Substitutions in a nanobody against a Pseudomonas CdiI protein

The target is a CdiI immunity protein domain-containing protein from Pseudomonas.

Target sequence: MKNNYPELFQFFGCYFHQDWMCESSEPDDVVNLFVSESVPQTIEAVKKEILVLLMMSFGEEELREFLMDEMPCNYCYWLDWESAEAWLNHILEILSSDNVDLDEC

Starting nanobody, numbered sequentially along the chain: EVQLVESGGRLVRTGGSLRLSCAASGSTFSISYMGWFRQAPGKEREVVALIFIGLGITWHADFVKGRFTISRDNAKNTVYLQMNSLKPEDTAVYYCAATSLRDRRLYWGQGTQVTVSS

Modelled complex:
């Protein structure tokens, strides 16, 4: 599973590590830090992997296991989001808000 | 249940342009993600472009960046792939794919052949 999503593995491991709340008070701040520190190619790779993950996953239980056990992500998203999909779509929105190649429309 | 029908594939010369269409029918209100994939003879199927239908968020592969654009008609369950500056290496069967969350299934179209001649 994680071998198919190396950029997500790196993203969650580096930014949602076990002590992430010592560095940021909100999950969105963590995602924004990633955007501020990353070259556009890395941001697009994470965005692709989220889209592929969401296209290939068919339920909350599968997504939760991926995020919590395989990455792992150390943010308990269900306290703030109704589902992993909802949170991942929100991350996509943040990753796409910075004037990417297709924003002129 | 969802059916996907691609159209628009044909023979074009290098530097030419095409627009592919993928019309979705059936239980389409639950389609959340769509995309274009391609497969050349003897090669693995590869992702070309993806779209999250809800917010219109798109992604394009590096090998087509600046040349291909995925888009959606908001009034229809149709996605497009505008293909510009075509190269012989773009020759492939292009497939549309869609994820239905209600059906918990990934649907594929039959494919449309694009051939780019020197």
């Amino acid at each position: 599973m994680k071998n198919n999503y190396p950029e997500l593995f790196q993203f969650f491991g580096c930014y949602f590590h076990q002590d992430w709340m010592c560095e940021s008070s909100e999950p969105d701040d963590v995602v924004n830090l990633f955007v501020s520190e990353s070259v556009p190619q890395t941001i697009e790779a994470v965005k692709k992997e989220i889209l592929v993950l969401l296209m290939m996953s068919f339920g909350e239980e599968e997504l939760r296991e991926f995020l919590m056990d395989e990455m792992p992500c150390n943010y308990c998203y269900w306290l703030d989001w109704e589902s992993a999909e909802a949170w991942l779509n929100h991350i996509l929105e943040i990753l796409s808000s910075d004037n990417v190649d297709l924003d002129e429309c | 249940e969802v059916q996907l029908v691609e159209s628009g594939g044909r023979l074009v010369r290098t530097g030419g342009s095409l627009r592919l269409s993928c019309a979705a029918s059936g239980s389409t209100f639950s389609i959340s993600y769509m995309g274009w994939f391609r497969q050349a003879p003897g090669k693995e199927r590869e992702v070309v472009a993806l779209i999250f239908i809800g917010l219109g968020i798109t992604w394009h592969a590096d090998f087509v960046k600046g040349r291909f654009t995925i888009s959606r008609d908001n009034a229809k369950n149709t996605v497009y792939l505008q293909m510009n500056s075509l190269k012989p290496e773009d020759t492939a069967v292009y497939y549309c794919a869609a994820t239905s969350l209600r059906d918990r299934r990934l649907y594929w179209g039959q494919g449309t052949q694009v051939t780019v001649s020197s």

Every structure and binding effect described here is a computed prediction, not a measurement.

The first round makes the substitution T99→L in the nanobody's CDR3, and the variant is predicted to bind far worse. T99 rests against target M55 and hydrogen-bonds to its backbone. With leucine, no reliable bound arrangement emerges. Leucine is larger and has no hydroxyl, so crowding and a lost hydrogen bond are both plausible causes. The starting design remains the incumbent, the best so far and the base for the next round.

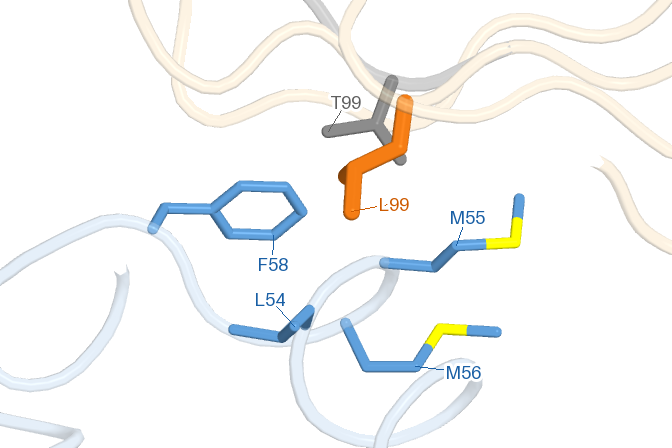
T99→L laid onto the earlier pose near target L54, M55, M56 and F58, with the old side chain gray, the new one orange and target residues blue. Throughout, dashed lines are the polar contacts of just the one model drawn; a bond that most other predictions lack is treated as absent in the text.

Next comes M34→G + G54→P, and computed binding goes up. Position 34 in CDR1 only grazes target M55 before and after, while position 54 in CDR2 has no lasting target contact. The gains appear elsewhere on the nanobody: framework residue F37 settles against target M55, and R104 forms a salt bridge with target E85. A change in loop shape or flexibility may be responsible, though neither substitution can be credited alone. Both are carried forward.

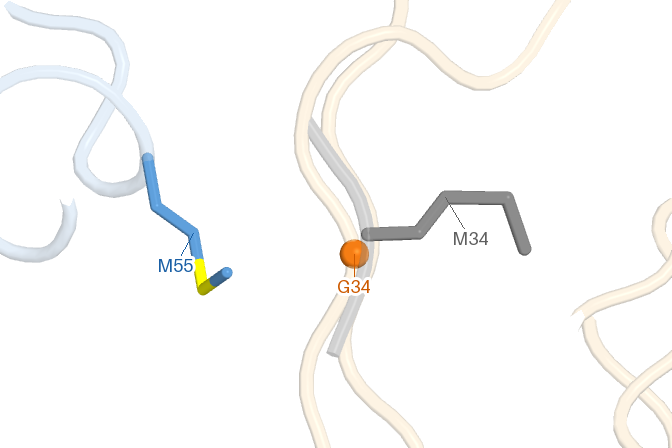
M34→G beside target M55.

With G35→W in CDR1, predicted affinity is much lower. G35 lies just within reach of target M55, and the tryptophan variant cannot be placed on the target with confidence. There is probably no room for a double ring where glycine had only a hydrogen, so G35 stays.

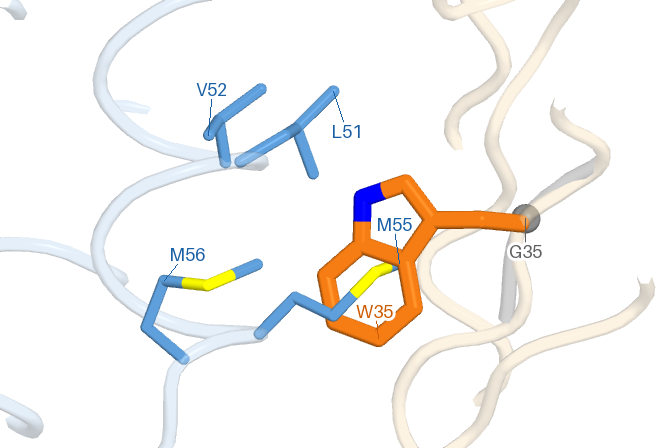
G35→W laid onto the earlier pose, with target L51, V52, M55 and M56.

Round four, Y33→M + W59→G, is predicted to destabilize the complex severely. In the incumbent, Y33 of CDR1 lies against target L54 and M55 and hydrogen-bonds to target E85 and N89, while W59 of CDR2 leans on target K48. The variant has no dependable pose and is dropped. Methionine cannot reproduce tyrosine's hydrogen bonds, and glycine offers none of tryptophan's surface, so either loss could matter.

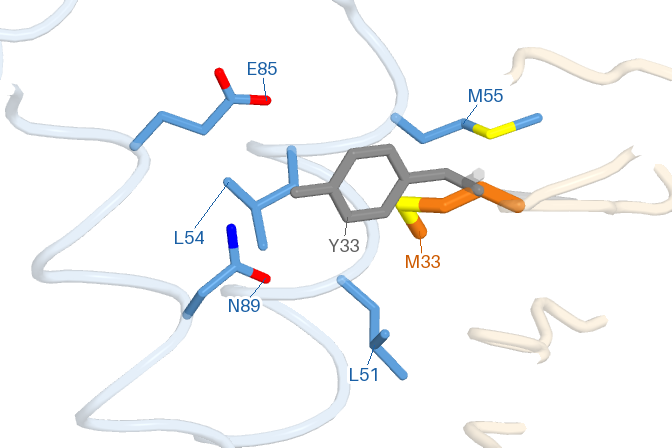
Y33→M among target L51, L54, M55, E85 and N89.

Computed binding goes down sharply with L50→W + T58→N + L101→I. In CDR2, L50 fits against the hydrophobic target residues L51 and M55, and T58 hydrogen-bonds through its backbone to target K47. L101 in CDR3 merely brushes target E85. No convincing complex is found for the variant. Tryptophan's bulk is a reasonable suspect, but its effect cannot be separated from the other two. None is kept.

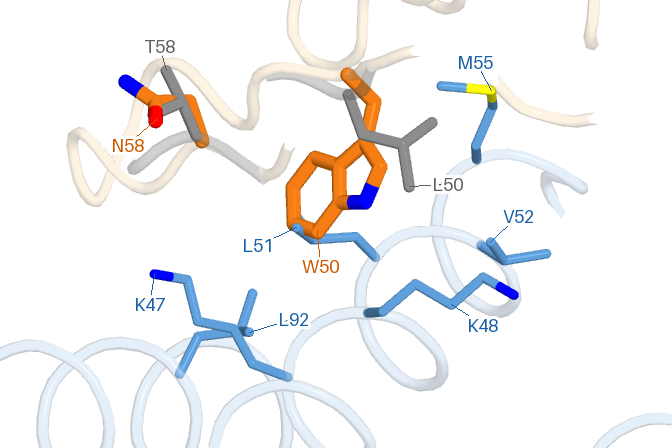
L50→W + T58→N laid onto the earlier pose, with target K47, K48, L51, V52, M55 and L92.

The pair G34→M + R105→E is predicted to impair binding greatly. The restored methionine grazes target M55, as glycine did. Position 105 in CDR3 trades a faint contact with target S57 for one with target F58, and nanobody L101 closes in on target E85. These small shifts do not explain the drop. Reversing a positive charge near an acidic target might contribute, as might undoing G34. The incumbent stands.

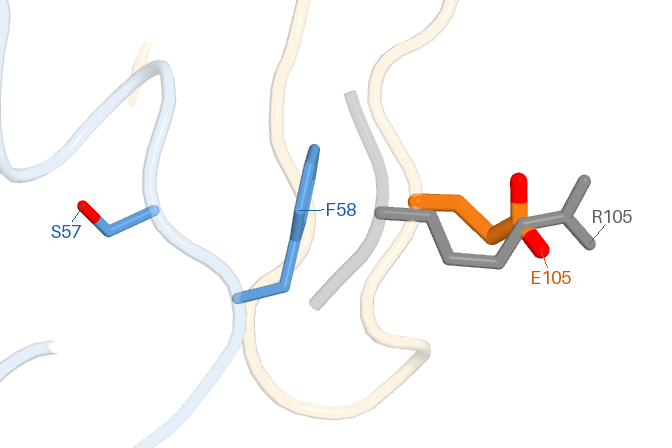
R105→E near target S57 and F58.

Round seven tries F52→R + R105→S, and predicted affinity is about the same. F52 in CDR2 lies against target N89, whereas arginine hydrogen-bonds to that residue and forms a salt bridge with target E93. Nanobody I57 also gains contact with target E93, and position 105 still only skims target S57. The new polar bonds may just repay the cost of shedding water, or the substitutions may offset each other. Neither is adopted.

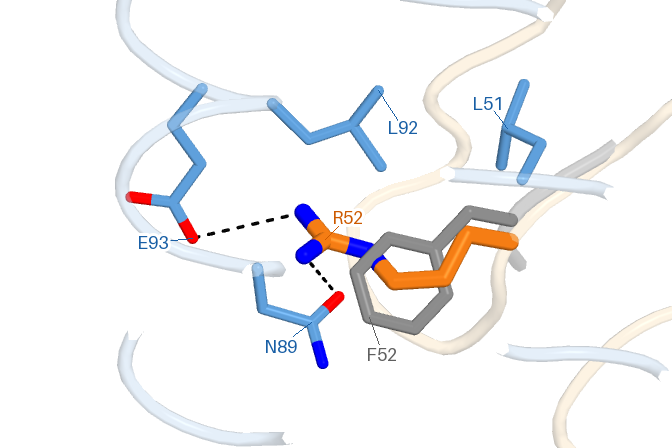
F52→R with target L51, N89, L92 and E93.

The variant Y33→N + F52→N + R104→T is predicted to bind worse. N33 still meets target M55 but loses tyrosine's contact with target L54 and its hydrogen bonds to target E85 and N89. T104 keeps a backbone hydrogen bond to target S57 but cannot form the salt bridge, while N52 gains a hydrogen bond to target N89.

Elsewhere, nanobody L55 and L106 pick up contacts with target N89 and S57, respectively, but nanobody F37, T99 and L106 lose interactions around target M55 and M56. The losses seem to outweigh the gains, and the set is discarded.

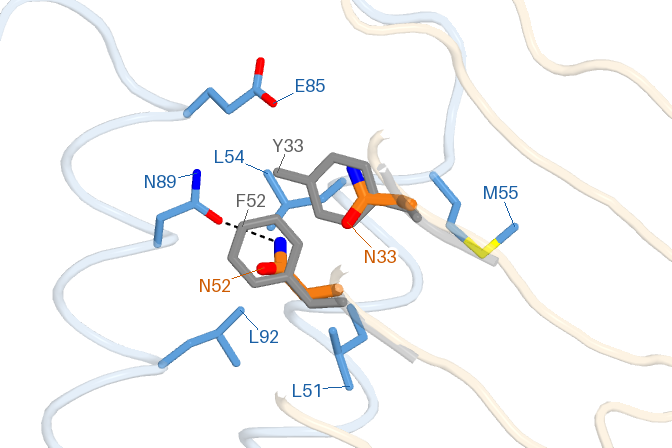
Y33→N + F52→N with target L51, L54, M55, E85, N89 and L92.

In CDR3, A97→I + R104→Y + R105→S sends computed binding far down. Isoleucine presses on target M55, which alanine hardly reached, but nanobody F37 loses its hold there. Tyrosine at 104 gives up both the salt bridge to target E85 and the backbone hydrogen bond to target S57, and position 105 stays peripheral. Removing two positive charges may be costly against this acidic protein. The incumbent is unchanged.

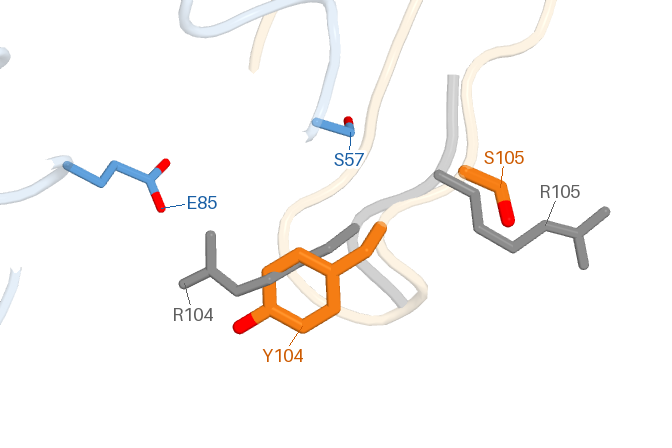
R104→Y + R105→S near target S57 and E85.

Predicted affinity is far lower for I57→Y + L101→R. I57 in CDR2 nestles among target K47, L92 and S96, while L101 has only a glancing contact with target E85. The variant yields no trustworthy pose and is set aside. A tyrosine ring may fit poorly in the space isoleucine fills, although the long, charged arginine could also be responsible.

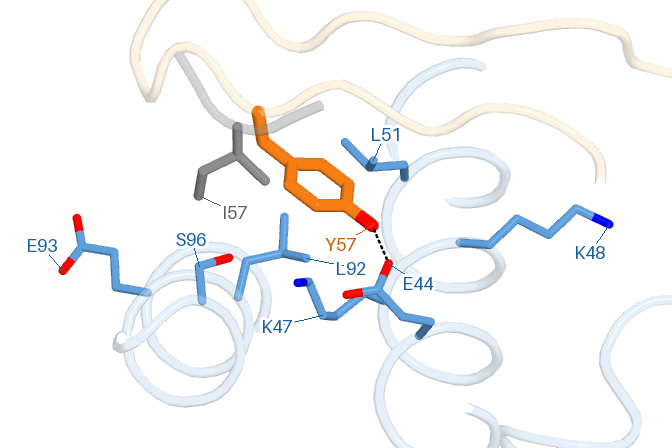
I57→Y with target E44, K47, K48, L51, L92, E93 and S96.

Round eleven combines L50→W + R104→S and is predicted to impair binding severely. With no credible complex to inspect, the old contacts are the only guide: L50 covers target L51 and M55, and R104 pairs with target E85 through a charge that serine lacks. Both variants containing W50 have now lost their pose, which suggests crowding without isolating it. The incumbent holds.

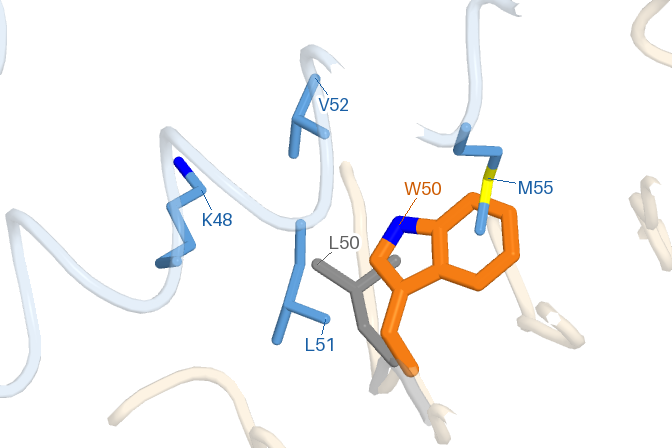
L50→W laid onto the earlier pose, with target K48, L51, V52 and M55.

On its own, R104→K is predicted to improve binding. Lysine preserves both the backbone hydrogen bond to target S57 and the salt bridge to target E85, so the contacts do not explain the gain. They do suggest that either positive side chain can serve this glutamate. The K104 design becomes the incumbent.

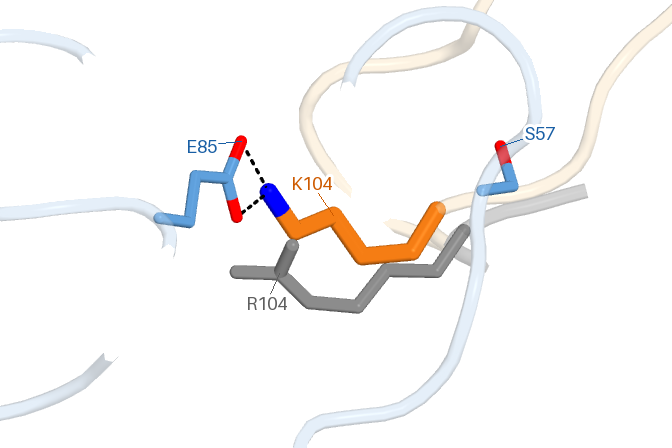
R104→K beside target S57 and E85.

The combination S32→D + F52→N + K104→R is predicted to stabilize the complex. D32 in CDR1, like the serine before it, makes no persistent target contact. N52 replaces ring packing against target N89 with a hydrogen bond, and the returning arginine keeps the salt bridge to target E85, though not the backbone bond to target S57.

Nearby, nanobody L55 gains contact with target N89 and L92, and nanobody W59 with target L51, while I57 lets go of target K47. The compact amide may let CDR2 sit closer to the target's helices, but it also appeared in the losing set of round eight, so the credit belongs to the combination. All three substitutions are carried forward.

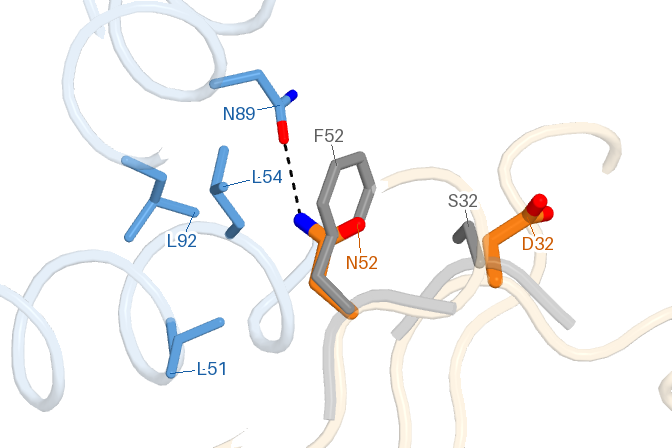
F52→N + S32→D with target L51, L54, N89 and L92.

After N52→A + T99→V, computed binding goes down steeply. Alanine loses the hydrogen bond to target N89. Valine, close to threonine in shape, touches target M55 but cannot hydrogen-bond to its backbone. Nanobody F37 and L55 also lose packing, and new contacts, including a salt bridge from nanobody K65 to target E44, do not compensate. One or both hydrogen bonds probably matter, and the incumbent keeps them.

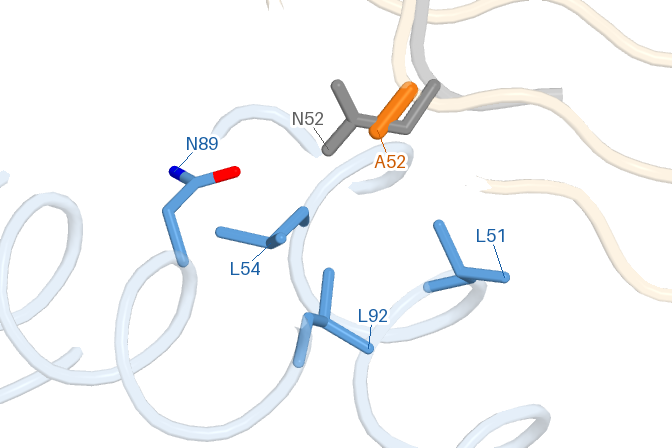
N52→A with target L51, L54, N89 and L92.

Round fifteen gives L50→F + T99→W, a variant predicted to bind much worse. Both original residues meet target M55, L50 through hydrophobic contact and T99 through a hydrogen bond to its backbone. The aromatic replacements leave the nanobody without a well-defined placement, perhaps because they overfill this region and remove the hydroxyl. Neither is retained.

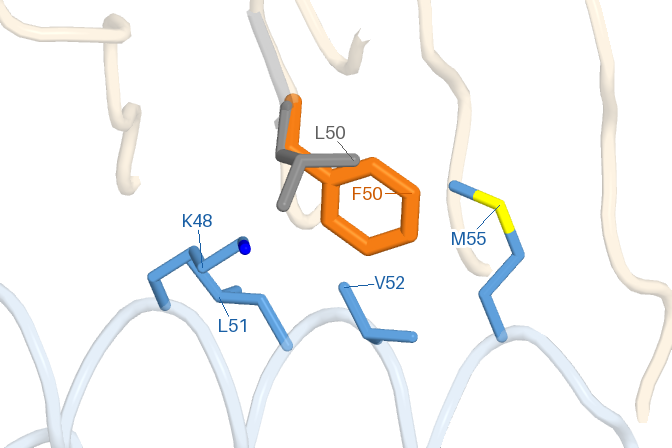
L50→F laid onto the earlier pose, with target K48, L51, V52 and M55.

In CDR2, N52→L + W59→K is predicted to destabilize the complex greatly. The incumbent's W59 spreads across target E44, K48 and L51 and hydrogen-bonds to the backbone of that glutamate. Lysine lacks this broad face and would bring a positive charge near target K48, while leucine cannot hydrogen-bond to target N89. These remain inferences, since the variant's pose is uncertain. The incumbent stays.

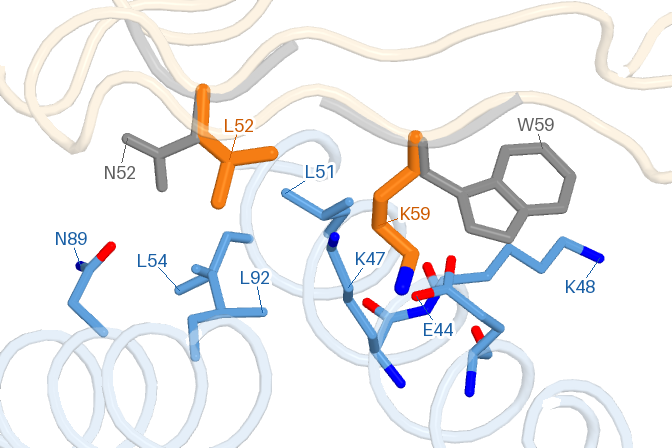
W59→K + N52→L laid onto the earlier pose, with target E44, K47, K48, L51, L54, N89 and L92.

For L50→G + N52→T, predicted affinity is much lower. Glycine loses target M55 and scarcely reaches target L51, and threonine, although polar, does not make the hydrogen bond to target N89. Nanobody L55 also comes away from target N89, L92 and E93. Gains at nanobody I57, L101 and R104 apparently cannot make up for a loosened CDR2, and the pair is rejected.

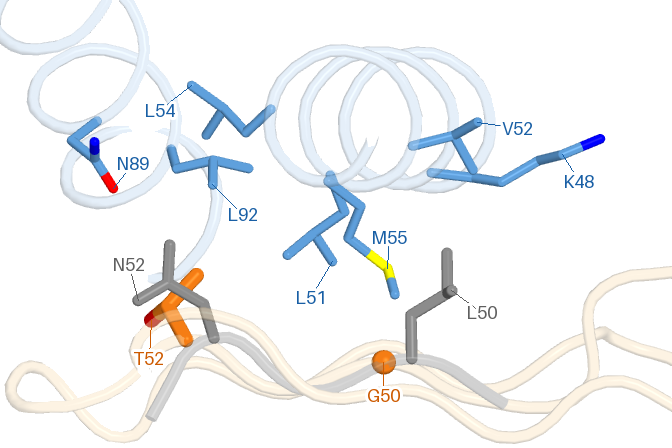
N52→T + L50→G with target K48, L51, V52, L54, M55, N89 and L92.

With N52→S + W59→Y, the nanobody is predicted to bind worse. Serine, perhaps too short, loses the hydrogen bond to target N89. Tyrosine still lies against target E44 and K48 but gives up tryptophan's hydrogen bond and its contact with target L51, while nanobody T99 gains packing against target M55. Keeping an aromatic ring may be why the loss is smaller than in the pairs containing G59 or K59. Neither substitution is kept.

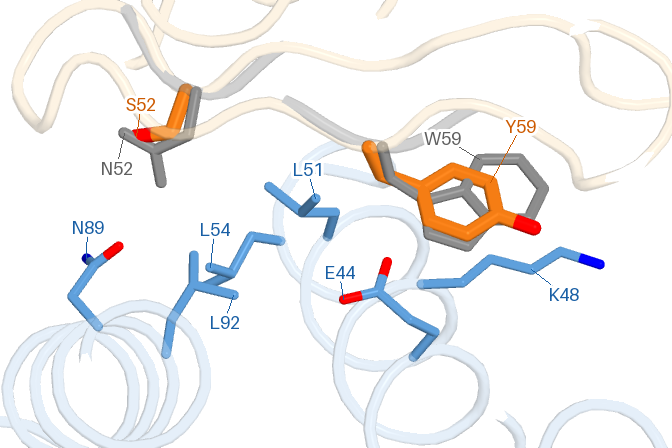
W59→Y + N52→S with target E44, K48, L51, L54, N89 and L92.

The best design overall is the incumbent from round thirteen. It differs from the start by S32→D + M34→G + F52→N + G54→P and is predicted to bind far better.

Final sequence: EVQLVESGGRLVRTGGSLRLSCAASGSTFSIDYGGWFRQAPGKEREVVALINIPLGITWHADFVKGRFTISRDNAKNTVYLQMNSLKPEDTAVYYCAATSLRDRRLYWGQGTQVTVSS

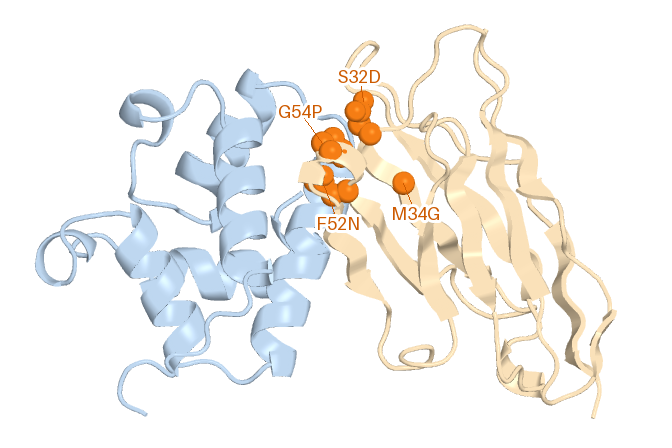
The whole final complex, with the target pale blue, the nanobody pale orange and side chains that differ from the start as orange spheres.

The predictions favor a binder that covers the target's hydrophobic patch of L51, L54, M55 and M56 with well-fitted side chains, here the nanobody's Y33, F37, L50, W59 and L106. Medium-sized aliphatic residues at nanobody positions 55 and 57 extend that cover to the helix bearing target L92.

Around this core, they favor precisely placed polar groups on the nanobody: tyrosine at 33 for target E85 and N89, asparagine at 52 for target N89, threonine at 99 for the backbone of target M55, and tryptophan at 59 for the backbone of target E44. Position 104 suits arginine or lysine, opposite target E85. Nanobody D32, G34 and P54 belong to favored combinations despite little direct contact, and their individual effects are unknown.

The predictions disfavor extra bulk at nanobody positions 35 and 99, the clearest warnings because each was tested alone. Combined substitutions also argue against enlarging or removing the side chain of L50, replacing Y33 or W59, and stripping positive charge from CDR3. New contacts elsewhere do not reliably make up for such changes in computed binding.